Minibinder variants against Immunity protein 50

The target is Immunity protein 50 of a polymorphic toxin system from Burkholderiaceae: MNDLKAFNQFHDWYLDTIHVTKESETLMLCLYLQERRASVLFVGINRCAVQDFSLQNIVYRIEVLTHGTSHYEKAQQILAKTQRWADNQPGNIARLFSTCGAEIVVEFDSIEIALE

The starting binder is: NTVKVTLIIKAEEDVLVRIYFARVGSDEILESEPAKPVNGKATVEVTVEASEDGGYRFRIEIVKL

Structure prediction before any mutation:
Amino acid sequence: MNDLKAFNQFHDWYLDTIHVTKESETLMLCLYLQERRASVLFVGINRCAVQDFSLQNIVYRIEVLTHGTSHYEKAQQILAKTQRWADNQPGNIARLFSTCGAEIVVEFDSIEIALE
Amino acid sequence: NTVKVTLIIKAEEDVLVRIYFARVGSDEILESEPAKPVNGKATVEVTVEASEDGGYRFRIEIVKL
């Protein structure tokens, strides 16, 4: 018994914006479902990887990965091919799993979420 | 072996924010302390023990006061 969909805040939402800002060290994802909009802002990012971003990107789930787990280590292997902005301690990692389109892995300090 | 993650929810000052967490591979549901926004932001920190396949998902509940 595990109703994992109840804990997927953005399940079946569409992603239409990926915006990286060097000066603020942020990655912004803009999401929509019908008339609703939300933004997910990763703050204090050091590395990120985006694969398969297209005209249709549908979120299956966003998972926050904890250091020392197999999901975290797999995400780090993806990030190992990317450049770091700073040479610092491993941060938190989040992974956006898609139904189709963009798959995203990001190393970050905190997440800011705005629901409209 | 614990990890701390900060989630910040932008919300109006007259609401109460809770975040529910579910870890991969567990039936346990974790609930944050309710938070009132300060300067339009409700901050929730999650501390979890690392597990072999640990990761977590979240759901945000905002209730108007």
């Amino acid at each position: 018994m595990n109703d994992l969909k109840a804990f997927n805040q953005f399940h079946d939402w569409y992603l239409d914006t990926i915006h990286v800002t060097k000066e603020s060290e942020t990655l912004m994802l803009c999401l929509y479902l019908q008339e609703r909009r939300a933004s997910v802002l990763f703050v204090g990012i050091n590395r990120c990887a985006v694969q398969d971003f297209s005209l249709q990107n549908i979120v299956y789930r966003i998972e926050v990965l904890t250091h020392g787990t197999s999901h975290y280590e797999k995400a780090q292997q993806i990030l190992a091919k990317t450049q770091r902005w700073a040479d610092n301690q491993p941060g938190n990692i989040a992974r956006l799993f898609s139904t189709c389109g963009a798959e995203i892995v990001v190393e970050f300090d905190s997440i800011e979420i705005a629901l409209e | 072996n614990t990890v701390k993650v900060t989630l910040i929810i932008k919300a109006e000052e007259d609401v109460l924010v809770r975040i529910y967490f579910a870890r991969v591979g567990s039936d346990e549901i974790l609930e944050s302390e309710p938070a009132k926004p300060v300067n339009g932001k409700a901050t929730v920190e999650v501390t979890v023990e690392a597990s072999e396949d640990g990761g977590y998902r979240f759901r945000i509940e905002i209730v108007k006061l």

All structures and effects described here are computed predictions, not measurements.

The first step is R57V, in binder strand 4, where the arginine lies against target F7 and R61. The variant is predicted to bind better than the start and becomes the reference, the design on which further mutations are made. Valine keeps both partners, so the benefit may come from removing a positive charge beside target R61 and supplying a branched side chain suited to a strand.

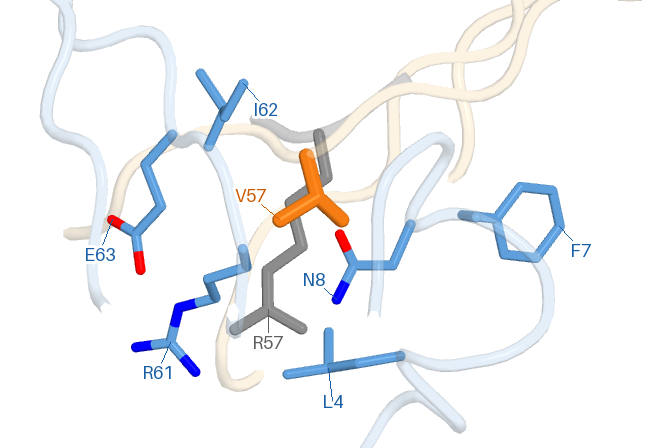
R57V near target F7 and R61, with the old side chain gray, the new one orange and target residues blue. In every panel, a dashed line is a polar contact in that particular model; the text counts only contacts that most of the models share.

D53Y+G54S changes a binder loop in which D53 hydrogen-bonds to target S70 and G54 grazes target T69 and H71. The verdict is reduced predicted binding, and the pair is dropped. The serine backbone bonds to target T69, but tyrosine only brushes target S70 and H71. Losing the aspartate's hydrogen bonds could be the cost, as could losing glycine's flexibility.

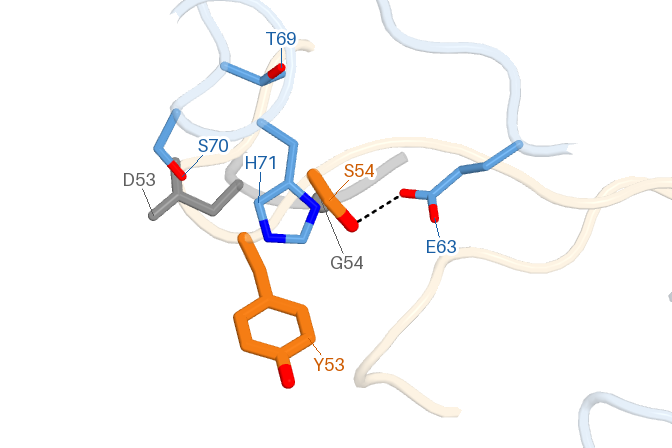
D53Y+G54S with target E63, T69, S70 and H71.

D27Y replaces a loop aspartate that makes only glancing contact with target M1 and N2. With it in place, the target is predicted to be engaged about as well as by the reference, so D27 stays. The ring settles against target L4, but this added contact apparently brings little net benefit.

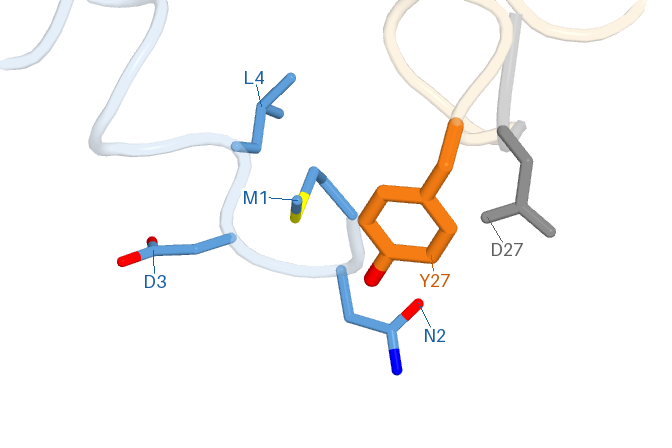
D27Y beside target M1, N2, D3 and L4.

L7F+D53N alters a strand 1 leucine resting on target I111, along with the aspartate bonded to target S70. Relative to the reference, the pair weakens the modelled association and is set aside. Phenylalanine reaches both I111 and I113 of the target, while asparagine gives up the S70 bonds and just skims target T69. The loop's loss may outweigh the added packing, though this step cannot separate them.

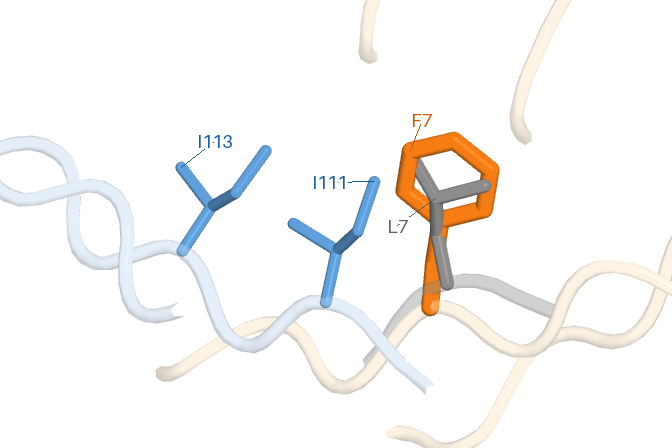
L7F with target I111 and I113.

G55I puts a side chain on a loop glycine lying loosely against target E63, V64, L65 and H71. Predicted binding is far worse, and glycine is retained. Isoleucine contacts target E63, L65 and H71, but binder V24 leaves target E63, binder F58 leaves target V64, and binder D53 loses a bond to target S70. The likely reading is that the bulk, or a stiffer backbone, disturbs how the binder sits.

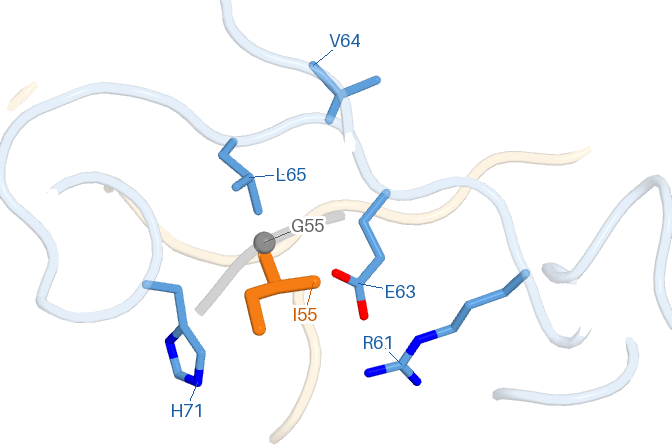
G55I among target R61, E63, V64, L65 and H71.

In V3Q+V57I, the strand 1 valine has no stable partner, and the strand 4 valine touches target F7 and R61. The computed verdict is improved binding, and both mutations enter the reference. Glutamine hydrogen-bonds to target N92 and the backbone of target L65 and H67, and lies against T66. Isoleucine keeps the old partners and adds target L4 and N8. Either the polar anchoring or the wider packing could be responsible.

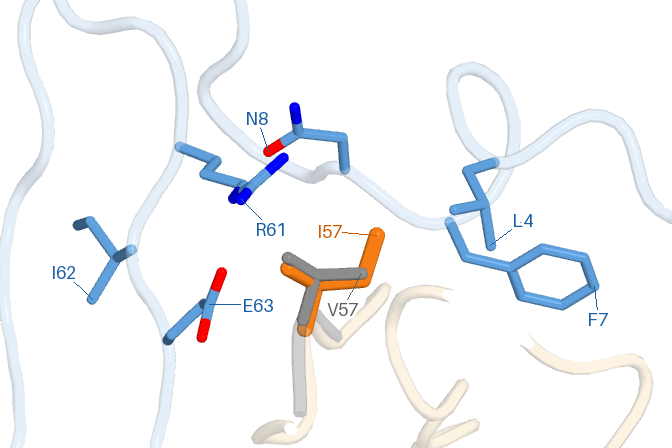
V57I with target L4, F7, N8 and R61.

F58Y adds a hydroxyl to a strand 4 residue that nestles among target Q9, F10, I62 and I113 and pairs its backbone with target F7 and Q9. The target is predicted to be engaged less well than by the reference, so F58 stays. Tyrosine keeps the backbone bond to Q9 but trades the original packing for target V64. The hydroxyl is probably hard to accommodate in this largely nonpolar site.

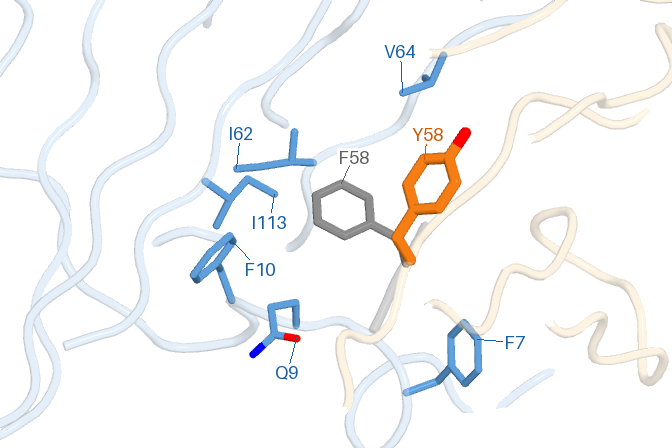
F58Y amid target F7, Q9, F10, I62, V64 and I113.

N1L+T6Y changes the binder's first residue, which grazes target H67, and a strand 1 threonine that touches target S110 and pairs its backbone with target I111. Together they weaken the predicted association, and neither is kept. Leucine remains just as loosely placed, while tyrosine holds the backbone bond but loses the S110 contact. These small changes do not clearly explain the result.

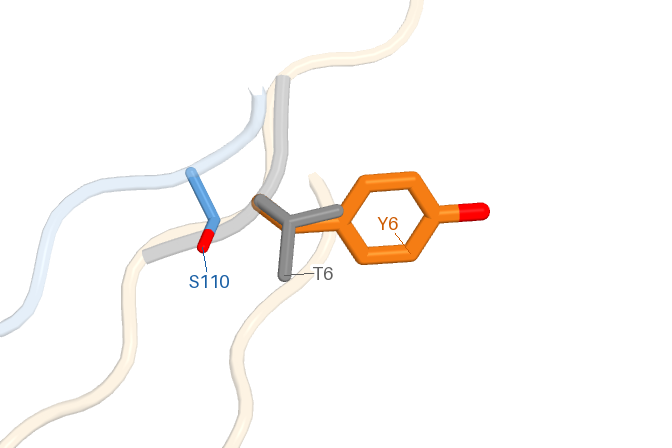
T6Y beside target S110.

The next step is L7F alone, at a leucine that now only lightly touches target I111 and I113. Predicted binding is better, and this becomes the reference. The ring sits against both isoleucines, probably filling hydrophobic space that leucine leaves open. That points to D53N as the liability in the earlier pair, although the background has since changed.

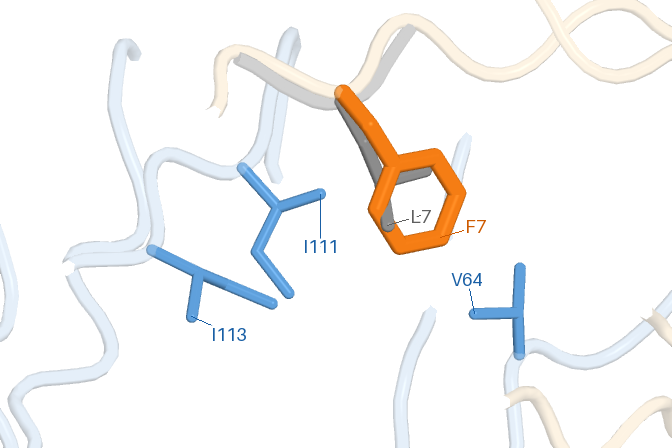
L7F with target V64, I111 and I113.

D27N removes the charge from a loop residue that just reaches target N2. The verdict is essentially unchanged predicted binding, and the reference stands. Asparagine finds no lasting partner. Taken with the tyrosine result, this suggests that binder position 27 contributes little.

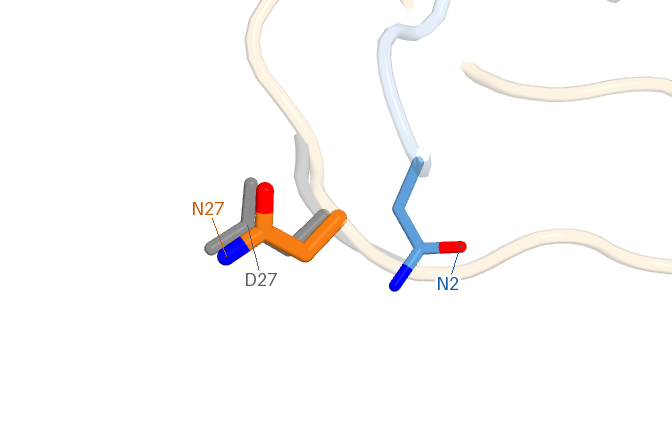
D27N near target N2.

G54H replaces a loop glycine whose backbone now hydrogen-bonds to target T66. With histidine in place, modelled engagement about matches the reference, which keeps its glycine. The backbone bond survives, though binder Q3 loses its bond to target N92. A contact made through the main chain may explain why a side chain is tolerated here.

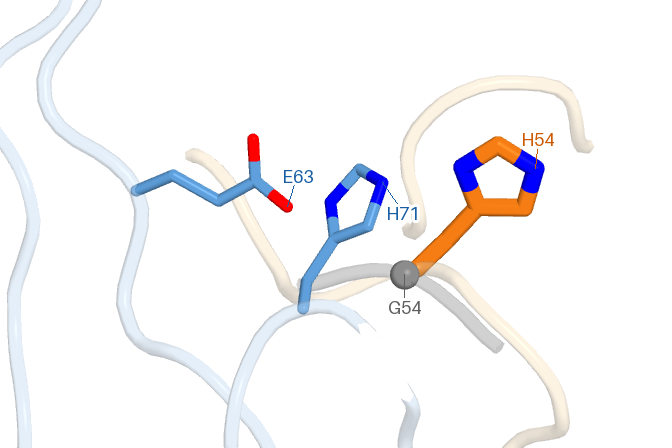
G54H with target E63 and H71.

F58W enlarges the binder ring lying among target Q9, F10, I62 and I113. It does not appreciably alter the predicted association and is not adopted. Tryptophan retains packing with target Q9 and I62 and the backbone bond to Q9, while giving up the other contacts. Since tyrosine loses that packing and fares worse, holding Q9 and I62 may matter more than ring size.

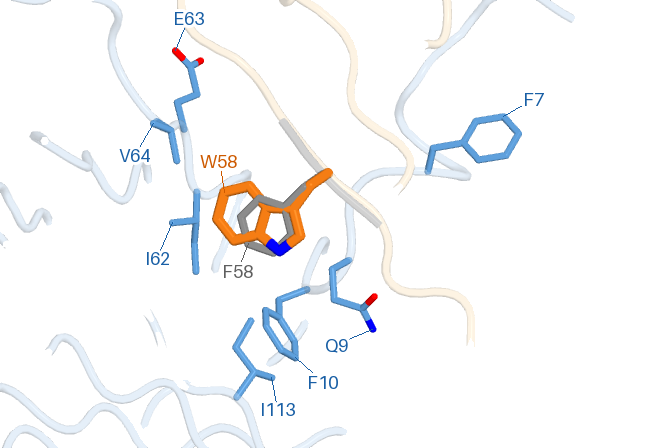
F58W amid target F7, Q9, F10, I62 and I113.

T6S trims a methyl group from the threonine that rests on target S110 and pairs with target I111. The prediction is about equivalent to the reference, so threonine stays. Serine loses the S110 contact but preserves the backbone bond, which is probably the more important interaction.

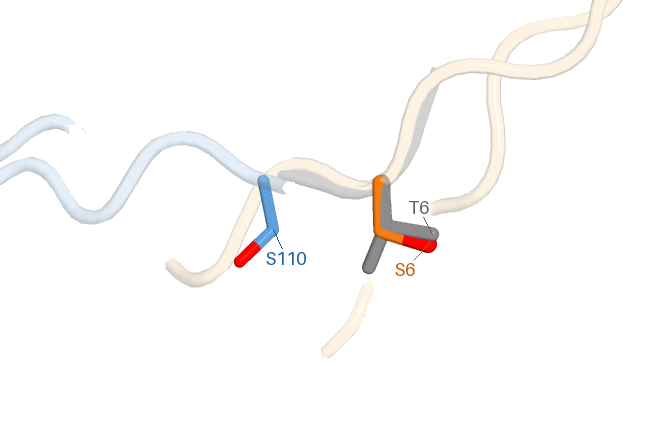
T6S beside target S110.

R59I replaces a strand 4 arginine leaning on target F7. The computed verdict is much the same binding, and arginine is retained. Isoleucine touches target F7 and adds N8. Exchanging arginine for a branched hydrophobe thus seems to help only in some settings, perhaps where it lies against a like charge, as at binder position 57.

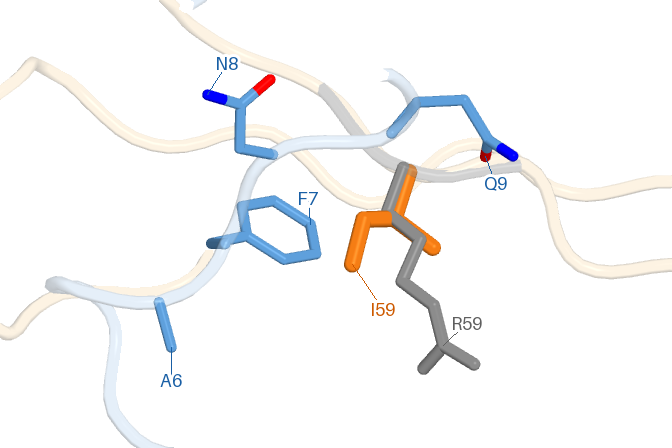
R59I with target A6, F7, N8 and Q9.

T6Y now comes alone, again replacing the threonine that contacts target S110 and I111. The target is expected to be engaged about as well as before, and the reference is unchanged. Like serine, tyrosine keeps only the backbone bond to I111. The earlier decline with N1L+T6Y may therefore reflect N1L, the combination or the different background.

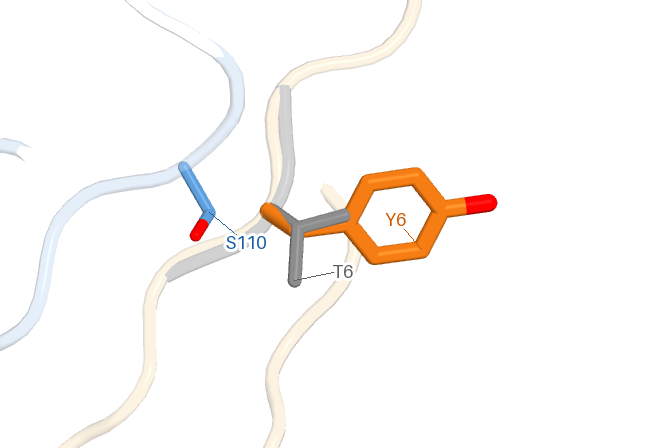
T6Y next to target S110.

V48L lengthens a strand 3 side chain that lies against target T66. Relative to the reference, it strengthens the predicted association and is kept. Leucine maintains that contact and extends to target V64, so its extra reach plausibly buries more nonpolar surface.

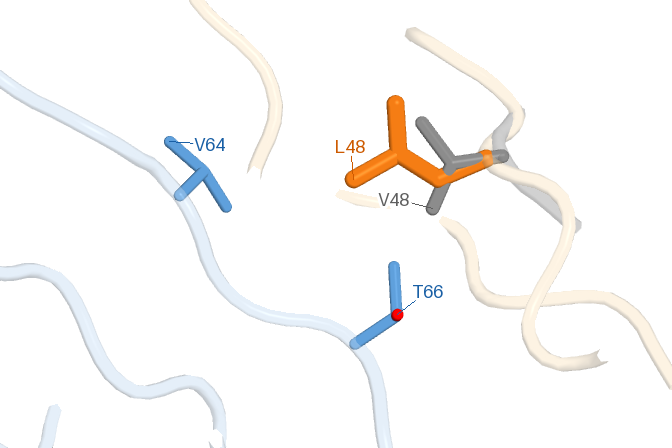
V48L with target V64 and T66.

The best design overall is V3Q+L7F+V48L+R57I, predicted to bind far better than the start and with a confidently modelled interface: NTQKVTFIIKAEEDVLVRIYFARVGSDEILESEPAKPVNGKATVEVTLEASEDGGYIFRIEIVKL

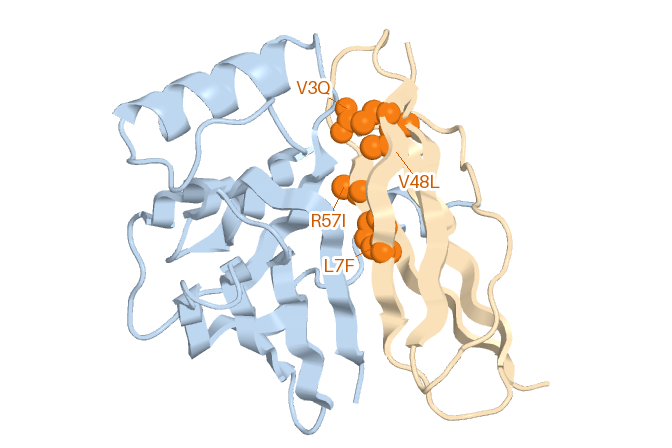
The final complex, with the target pale blue, the binder pale orange and side chains that differ from the start as orange spheres.

The predictions favor a binder that grips this target through backbone pairing: binder positions 6, 8 and 10 with target I111 and I113, and binder positions 56, 58 and 60 with target V64 and Q9. Around those bonds they favor well-fitted hydrophobic side chains. That means phenylalanine at binder position 7 against target I111 and I113, leucine at 48 against target V64 and T66, and valine or isoleucine at 57 against target F7 and R61. Position 58 takes phenylalanine or tryptophan against target Q9 and I62. Glutamine at 3 offers hydrogen bonds to the target backbone, although its contribution is never separated from that of V57I.

The predictions argue against arginine at binder position 57, tyrosine at 58 and especially isoleucine in place of G55. They also lean toward keeping D53, though it is only replaced in paired mutations and is not among the final model's main contacts. Binder positions 6, 27, 54 and 59 tolerate the single mutations tried without benefit. Added bulk appears most useful where it reaches the target's nonpolar strand residues while leaving neighbouring contacts intact.